The target is endoplasmic reticulum protein 29 from Perkinsus olseni.

Target sequence: MTIEWKRWRVALQRLVQEYFSSDSSERRAELLKEVKASSDQYKEHDLAKFYPTILEKVSVKGEEYCAKELTRITSMLDKTKDSINEDKREEMRGKTQVLNVCKAAAEAASKSGDEL

Starting nanobody, numbered sequentially along the chain: QVQLVESGGGLVQPGGSLRLSCAASGFTFEEADMAWFRQAPGKEREGVSWLFSDDGSKTYVDSVKDRFTISRHNANNTVYLQMNMLKPEDTAIYYCAAFVARKIGREYRFIEYWGQGTQVTVSS

Folding the sequences together gives this model.
Amino acid sequence: MTIEWKRWRVALQRLVQEYFSSDSSERRAELLKEVKASSDQYKEHDLAKFYPTILEKVSVKGEEYCAKELTRITSMLDKTKDSINEDKREEMRGKTQVLNVCKAAAEAASKSGDEL
Amino acid sequence: QVQLVESGGGLVQPGGSLRLSCAASGFTFEEADMAWFRQAPGKEREGVSWLFSDDGSKTYVDSVKDRFTISRHNANNTVYLQMNMLKPEDTAIYYCAAFVARKIGREYRFIEYWGQGTQVTVSS
């Protein structure tokens, strides 16, 4: 169980980390395709679907999308407990987990750039 | 400066309909999550409906499901709440709200904007 549930997260997390480490638009486009394919391979895991969706938003909206979106969703979950139905709240909780991975990857890539 | 101005409230008989409007200005309308809240006498303010900016999805509290419809018209920066089959328990002050994640310094913060409210009274 532990090894099995970690395989899909490690695979997708590594692709996200590689995306932010790349400075080539061509390589980033390849990584988006790889994230989509890997997400489809692991589609039985309910969080896998958020990885390609979130990275596509990053490609359109920029490097700070995950930090901005994480703030929006976590604040809504905290401040609006009774006004949003449970299905939407569950979706938001799932997105939060992937947004944390994305934000951490973006921050790690930025710190590496600072050393140059 | 941000303004949210509600209108369309009033007195209506049970089973009737009202359409609330919320005119918005002072922020990027398309980026905001828009919502309607209501506060009945002696009760806490409760969320009624949300319209989410990320995918355009809509949610409703169970008590108004299938009777109320939230919508937005971007050309005039207006959010609507169509209220059908109104019941006495829908009596409340209805508030328009806008929620925006904005960068302040190095961090994003969740900012809330509220209208003044419009009274809806459902009574025979």
């Amino acid at each position: 169980m532990t090894i099995e549930w970690k395989r899909w997260r490690v695979a997708l997390q590594r692709l996200v980390q590689e995306y932010f480490s790349s400075d080539s638009s061509e390589r980033r486009a390849e990584l988006l395709k790889e994230v989509k394919a890997s997400s489809d391979q692991y589609k039985e895991h309910d969080l896998a679907k958020f990885y390609p969706t979130i990275l596509e938003k990053v490609s359109v909206k920029g490097e700070e999308y995950c930090a901005k979106e994480l703030t929006r969703i976590t604040s809504m979950l905290d401040k609006t407990k009774d006004s949003i139905n449970e299905d939407k709240r569950e979706e938001m909780r799932g997105k939060t987990q992937v947004l944390n991975v994305c934000k951490a990857a973006a921050e790690a890539a930025s710190k590496s750039g600072d050393e140059l | 400066q941000v303004q949210l101005v509600e209108s369309g409230g009033g007195l209506v008989q049970p089973g009737g309909s009202l359409r609330l409007s919320c005119a918005a200005s002072g922020f990027t309308f398309e980026e905001a999550d828009m919502a309607w809240f209501r506060q009945a006498p002696g009760k806490e303010r409760e969320g009624v409906s949300w319209l989410f900016s990320d995918d355009g999805s809509k949610t409703y509290v169970d008590s108004v499901k299938d009777r109320f419809t939230i919508s937005r018209h971007n050309a005039n920066n207006t959010v609507y709440l169509q209220m059908n089959m109104l019941k006495p328990e829908d009596t409340a002050i209805y508030y328009c709200a806008a929620f925006v994640a904005r960068k302040i310094g190095r961090e994003y913060r969740f900012i809330e904007y509220w209208g003044q409210g419009t009274q809806v009274t459902v009574s025979s």

Nothing here was measured: all structures and outcomes come from a structure prediction model.

Problem: What do D54Y and D55S, both in the binder's CDR2, do to the starting design?

Solution: They make it far less likely to bind, by the model. The swaps remove the acids that pair with target Arg72, Lys95 and Lys88, and no reliable pose emerges. Losing both charges beside such a basic surface may be too much. The starting design remains the running best.

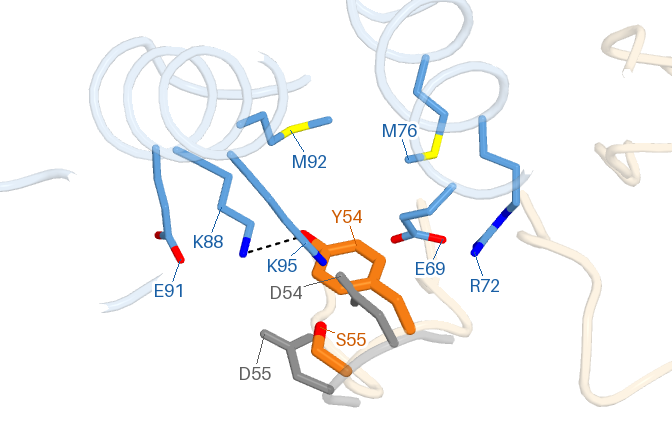
D54Y and D55S near target Arg72, Lys88 and Lys95, with old side chains gray, new ones orange and target residues blue. The close-ups each come from a single predicted structure, whose polar contacts are dashed; only those that persist from model to model count as bonds in the text.

Problem: How does the binder fare with D33Y in CDR1 and D55L in CDR2?

Solution: Binding becomes far less likely in the model. Asp33 lies against target Arg72 and Met76 and forms a salt bridge with the arginine, while Asp55 pairs with Lys88. Neutral replacements cannot make those bridges, which may be why the candidate finds no dependable placement. Both swaps are dropped.

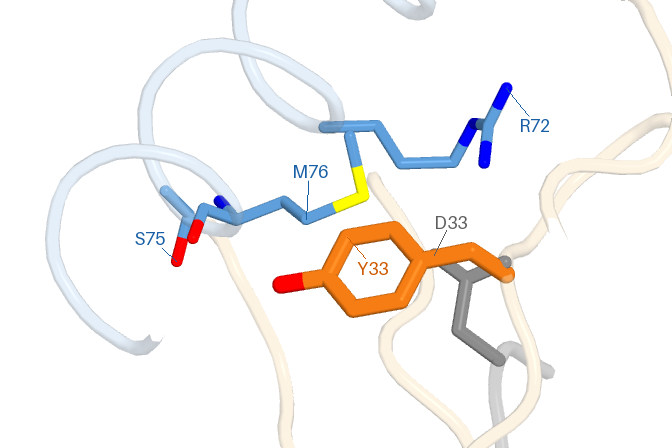
D33Y beside target Arg72, Ser75 and Met76.

Problem: What follows from T59Y in CDR2 with A101L in CDR3?

Solution: This candidate is less likely to bind, by the model, and is set aside. Tyr59 adds target Ile84 to its Lys88 contact, and Leu101 adds Thr71 to Lys68 and Arg72. However, binder Glu31 loses its bridge to Lys68, Trp50 leaves target Ser83, and Phe52 leaves Met92. The extra bulk may displace neighboring contacts.

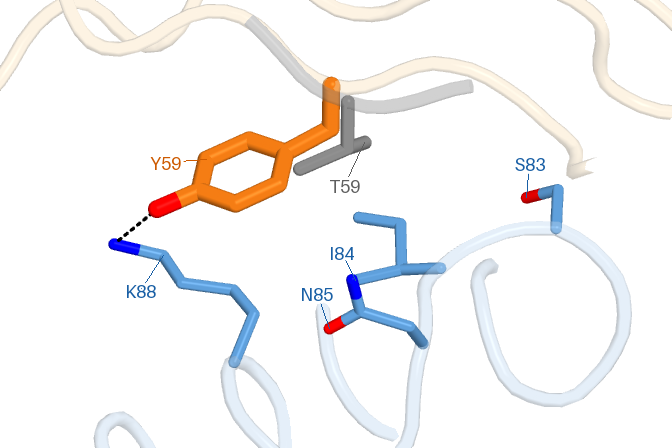
T59Y with target Ser83, Ile84, Asn85 and Lys88.

Problem: What is the effect of S57R in CDR2 and Y108Q in CDR3?

Solution: The model rates binding far less likely, so neither is kept. Ser57 hydrogen-bonds to target Lys88, and Tyr108 covers Glu64, Ala67, Lys68 and Thr71, with a hydrogen bond to Glu64. The candidate has no trustworthy pose; an arginine near Lys88 and the missing ring are both plausible causes.

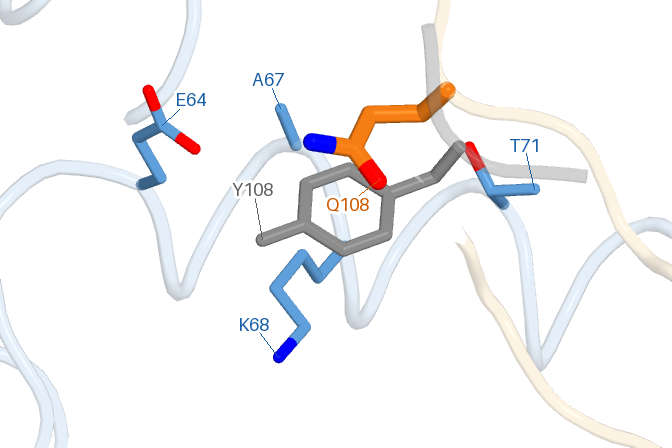
Y108Q with target Glu64, Ala67, Lys68 and Thr71.

Problem: How do S57N in CDR2 and F110Y in CDR3 compare with the running best?

Solution: The candidate is about as likely to bind, by the model. Asn57 only grazes target Lys88, where serine makes a hydrogen bond. Tyr110 meets Arg72, Ser75, Met76 and Lys79 just as phenylalanine does, its hydroxyl finding no partner. The running best stands.

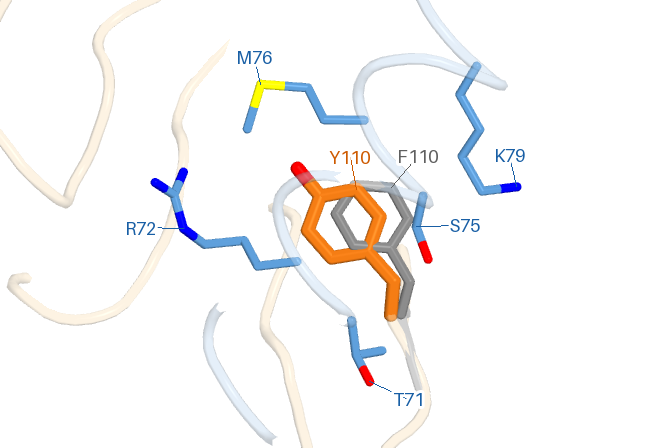
F110Y with target Arg72, Ser75, Met76 and Lys79.

Problem: What happens when D55R in CDR2 and K103E in CDR3 reverse two charges?

Solution: The predicted likelihood of binding falls, and the pair is discarded. Arg55 trades a bridge to target Lys88 for one to Glu91. Glu103 loses lysine's bridge and packing with Glu64, as expected of two acids. Binder Asp54 also loses its bridge to Lys95, so the new pairing seems poor compensation.

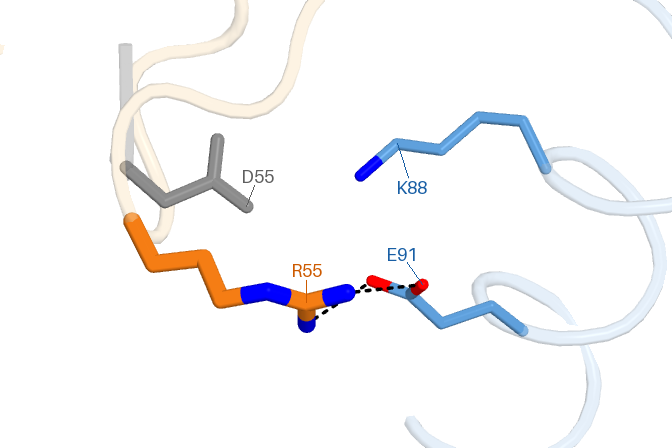
D55R with target Lys88 and Glu91.

Problem: What comes of combining S57N in CDR2 with Y108K in CDR3?

Solution: By the model, the result is far less likely to bind. No convincing pose forms. Since S57N is tolerated alongside F110Y, suspicion falls on Y108K, which removes the ring lying on the target helix and puts a positive charge near Lys68. Neither swap goes forward.

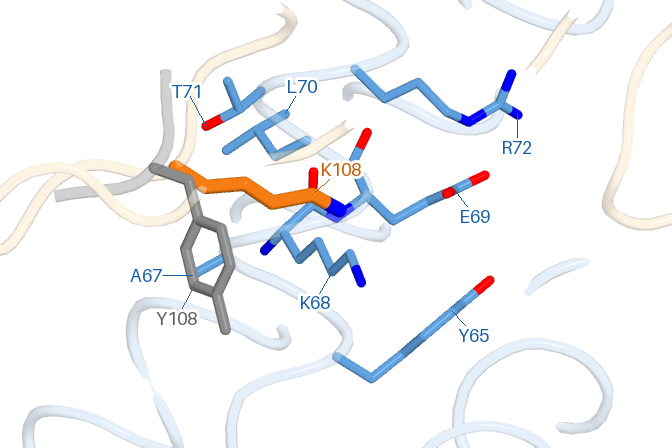
Y108K, laid onto the earlier design's pose, with target Ala67, Lys68 and Thr71.

Problem: How does the design respond to D54S in CDR2 and F110L in CDR3?

Solution: Its modelled likelihood of binding is about unchanged, so the running best stays. Ser54 replaces the bridges to target Arg72 and Lys95 with a hydrogen bond to Arg72, and avoids the repulsion from Glu69. Leu110 keeps all of phenylalanine's partners, while binder Phe99 reaches Met76 and Lys79. Position 110 apparently needs no ring.

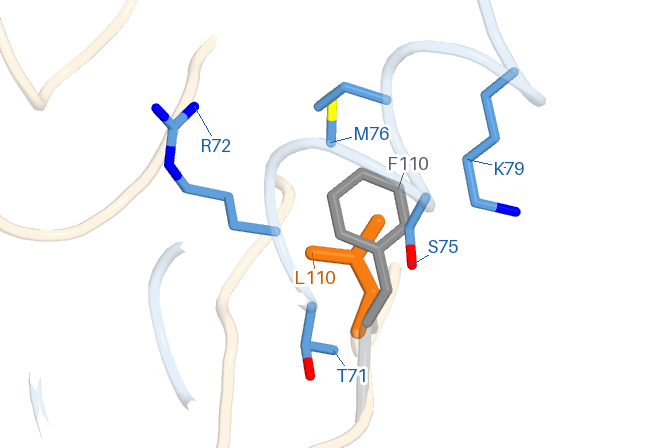
F110L with target Arg72, Ser75, Met76 and Lys79.

Problem: What do E31M in CDR1 and F52Y in CDR2 bring?

Solution: They leave the binder far less likely to bind, by the model, and are rejected. Methionine cannot replace Glu31's bridge to target Lys68. Tyrosine brings a hydroxyl to where Phe52 nestles among Met76, Ile84, Lys88 and Met92, a largely greasy patch. Either could explain the lack of a credible pose.

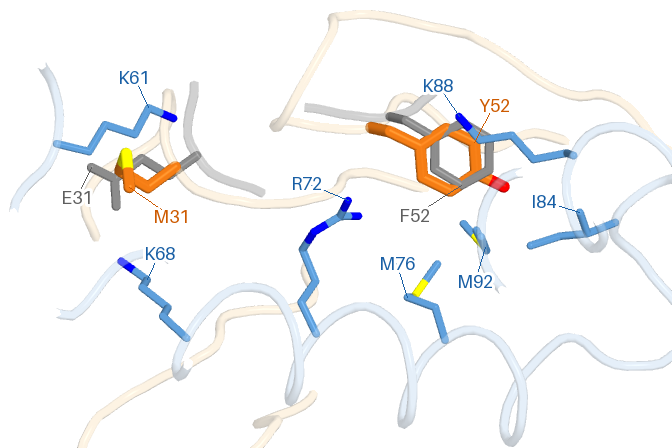
F52Y and E31M with target Lys68, Met76, Ile84, Lys88 and Met92.

Problem: Where do D54N in CDR2 and F110W in CDR3 leave the design?

Solution: It is roughly as likely to bind as before, by the model. Asn54 gives up the salt bridges but still touches and hydrogen-bonds to target Arg72. Trp110, though larger than phenylalanine, reaches the same target residues. The starting design is retained.

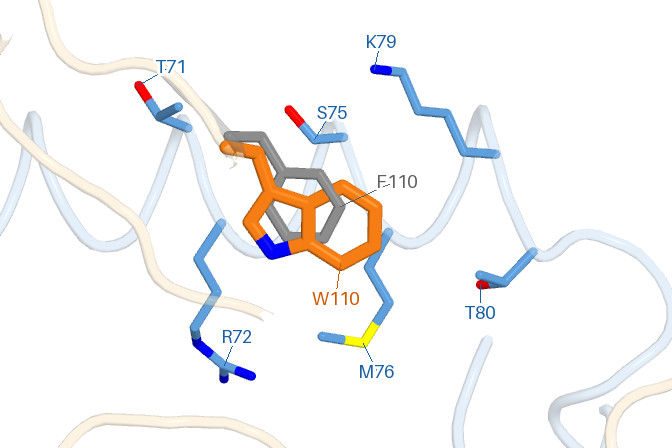
F110W with target Arg72, Ser75, Met76 and Lys79.

Problem: What is the result of D54G in CDR2 with F110H in CDR3?

Solution: This candidate is more likely to bind, by the model, and becomes the running best. Gly54 holds no lasting contact, but neighboring Ser53 now hydrogen-bonds to target Arg72. His110 leaves Lys79 and gains a hydrogen bond to Ser75, while binder Phe99 picks up Lys79 and Thr59 reaches Ile84. These gains may outweigh the lost bridges, though neither swap can be credited alone.

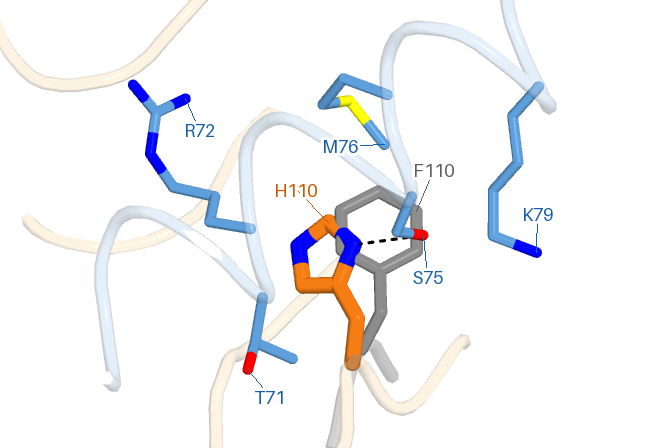
F110H with target Arg72, Ser75, Met76 and Lys79.

Problem: On this background, what do F52W in CDR2 and H110L in CDR3 do?

Solution: Binding becomes more likely in the model, and both are carried forward. Trp52 keeps target Met76, Ile84 and Lys88 and extends to Met92, suggesting that a larger ring fills this hydrophobic patch better. Leu110 gives up Arg72 and the Ser75 hydrogen bond but packs along Ser75, Met76 and Lys79.

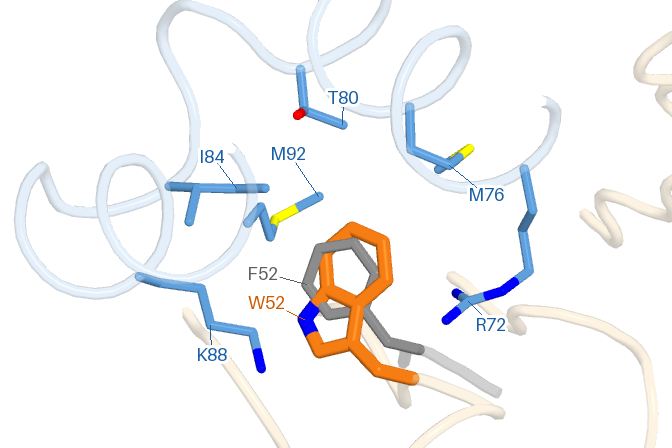
F52W with target Met76, Ile84, Lys88 and Met92.

Problem: How does the running best fare with S57Y in CDR2 and E112Y in CDR3?

Solution: The model finds it about equally likely to bind, and the swaps are not adopted. Tyr57 trades serine's hydrogen bond to target Lys88 for packing on Ile84, Asn85 and Lys88, plus hydrogen bonds to Asn85. Tyr112 turns a bridge to Lys79 into a hydrogen bond. Binder Phe99 and Leu110 both leave Met76, perhaps cancelling the gains.

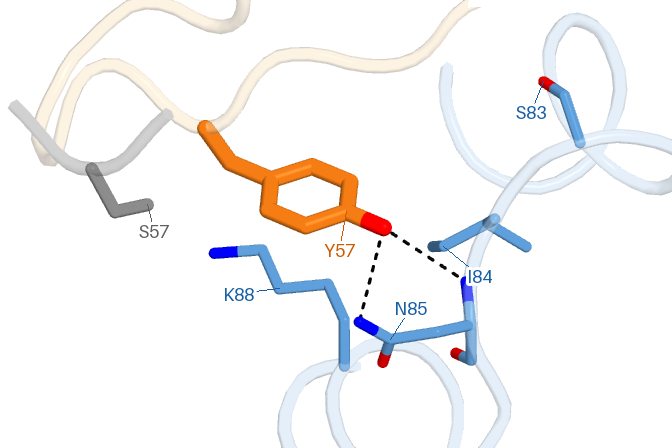
S57Y with target Ile84, Asn85 and Lys88.

Problem: What follows from G54D in CDR2 together with Y108W in CDR3?

Solution: The pair makes the design more likely to bind, by the model, giving a new running best. Where glycine hardly meets the target, Asp54 restores the bridges to Arg72 and Lys95, despite nearby Glu69. Trp108 keeps tyrosine's partners and its hydrogen bond to Glu64, using a broader ring. Binder Leu110 also gains Arg72. The swaps' separate contributions are unknown.

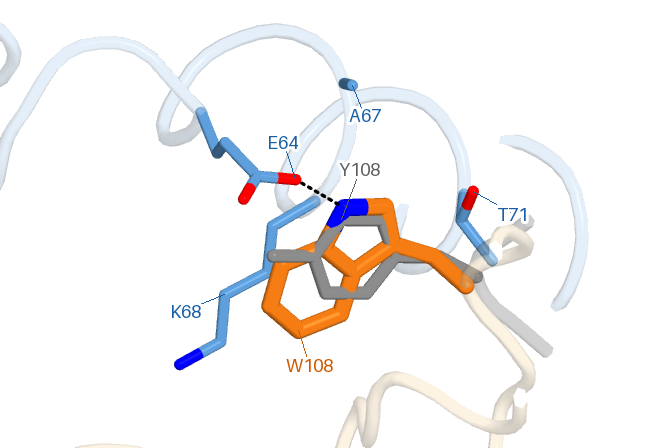
Y108W with target Glu64, Ala67, Lys68 and Thr71.

Problem: What changes with F99Y and W108F, both in CDR3?

Solution: The predicted likelihood of binding stays about level, as the running best keeps its place. Tyr99 touches target Met76 and Lys79 as phenylalanine does. Phe108 cannot hydrogen-bond to Glu64 but covers the same stretch of helix, suggesting that the ring matters more than that bond.

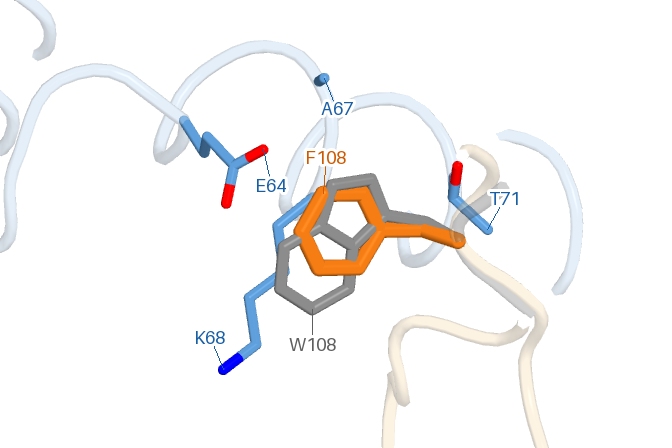
W108F with target Glu64, Ala67, Lys68 and Thr71.

Problem: What is the effect of D33Y in CDR1 with E112P in CDR3?

Solution: This candidate is far less likely to bind, by the model, and is dropped. Tyr33 still touches target Arg72 and Met76 and adds a hydrogen bond to Glu69, but the bridge to Arg72 disappears, as does binder Asp54's. Pro112 loses the bridge to Lys79. Stripping acidic partners from both basic residues probably explains the fall.

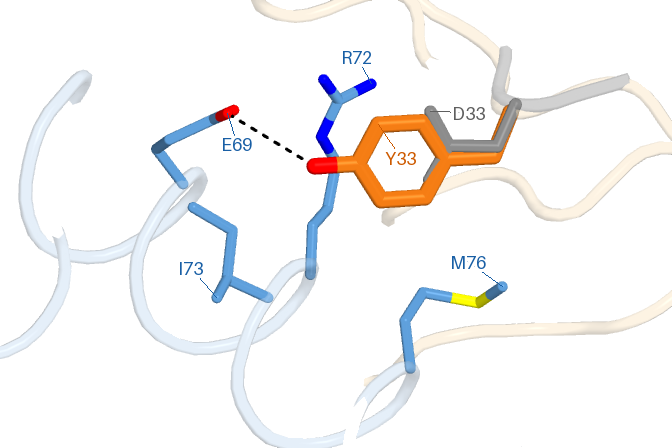
D33Y with target Glu69, Arg72 and Met76.

Problem: How do D55Y in CDR2 and L110F in CDR3 turn out?

Solution: Binding is far less likely, by the model, so neither stays. Tyr55 escapes aspartate's repulsion from target Glu91 and touches target Thr53. Phe110 holds Ser75 and Met76 but loses Arg72 and Lys79. Phenylalanine works here in the starting design, so the contacts do not fully explain so large a drop.

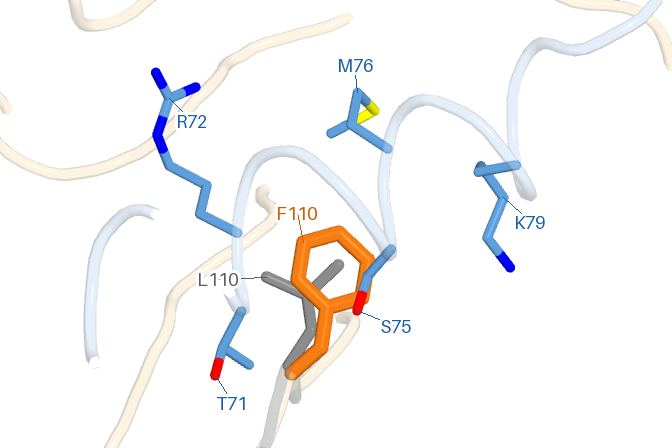
L110F with target Arg72, Ser75, Met76 and Lys79.

Problem: What do K58T in CDR2 and W108F in CDR3 do?

Solution: They leave the design about as likely to bind, by the model. Neither lysine nor threonine at binder position 58 engages the target consistently. Phe108 again keeps its packing without the hydrogen bond to target Glu64. The running best is unchanged.

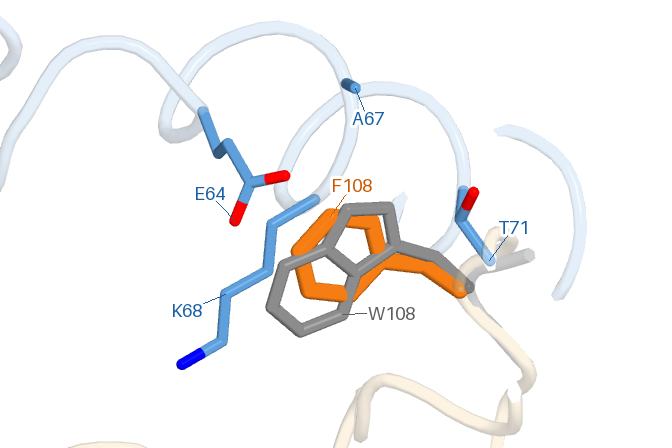
W108F with target Glu64, Ala67, Lys68 and Thr71.

The overall best carries F52W, Y108W and F110L, with Asp54 restored. By the model it is far more likely to bind than the starting design, and its interface is confidently predicted.

Final sequence: QVQLVESGGGLVQPGGSLRLSCAASGFTFEEADMAWFRQAPGKEREGVSWLWSDDGSKTYVDSVKDRFTISRHNANNTVYLQMNMLKPEDTAIYYCAAFVARKIGREWRLIEYWGQGTQVTVSS

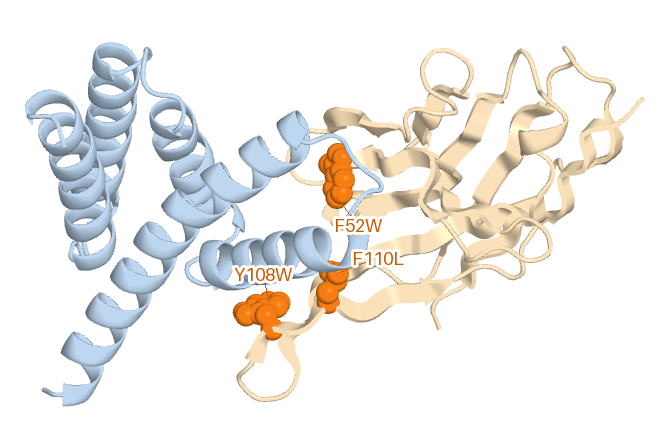
The final complex, with the target pale blue, the binder pale orange and side chains that differ from the start as orange spheres.

The predictions favor a hydrophobic center ringed by complementary charges. Binder Trp50 and Trp52 cover target Met76, Thr80 and Ile84, with Trp52 reaching Met92. Position 108 wants an aromatic ring against target Glu64, Ala67, Lys68 and Thr71. Position 110 accepts several side chains, with leucine in the best design, and shares Met76 and Lys79 with binder Phe99.

Around this center, the model favors binder Glu31 facing target Lys68, Asp33 facing Arg72, Glu112 facing Lys79, and Lys103 facing Glu64. Asp54 pairs with Arg72 and Lys95 but can be replaced by small neutral residues. Asp55 seems worth keeping even without its original bridge, since every candidate that changes it fares worse.

The predictions discourage glutamine or lysine at 108, tyrosine at 33, added bulk at 59 and 101 together, and reversing the charges at 55 and 103 together. Because all swaps come in pairs, each lesson about a single position remains an inference.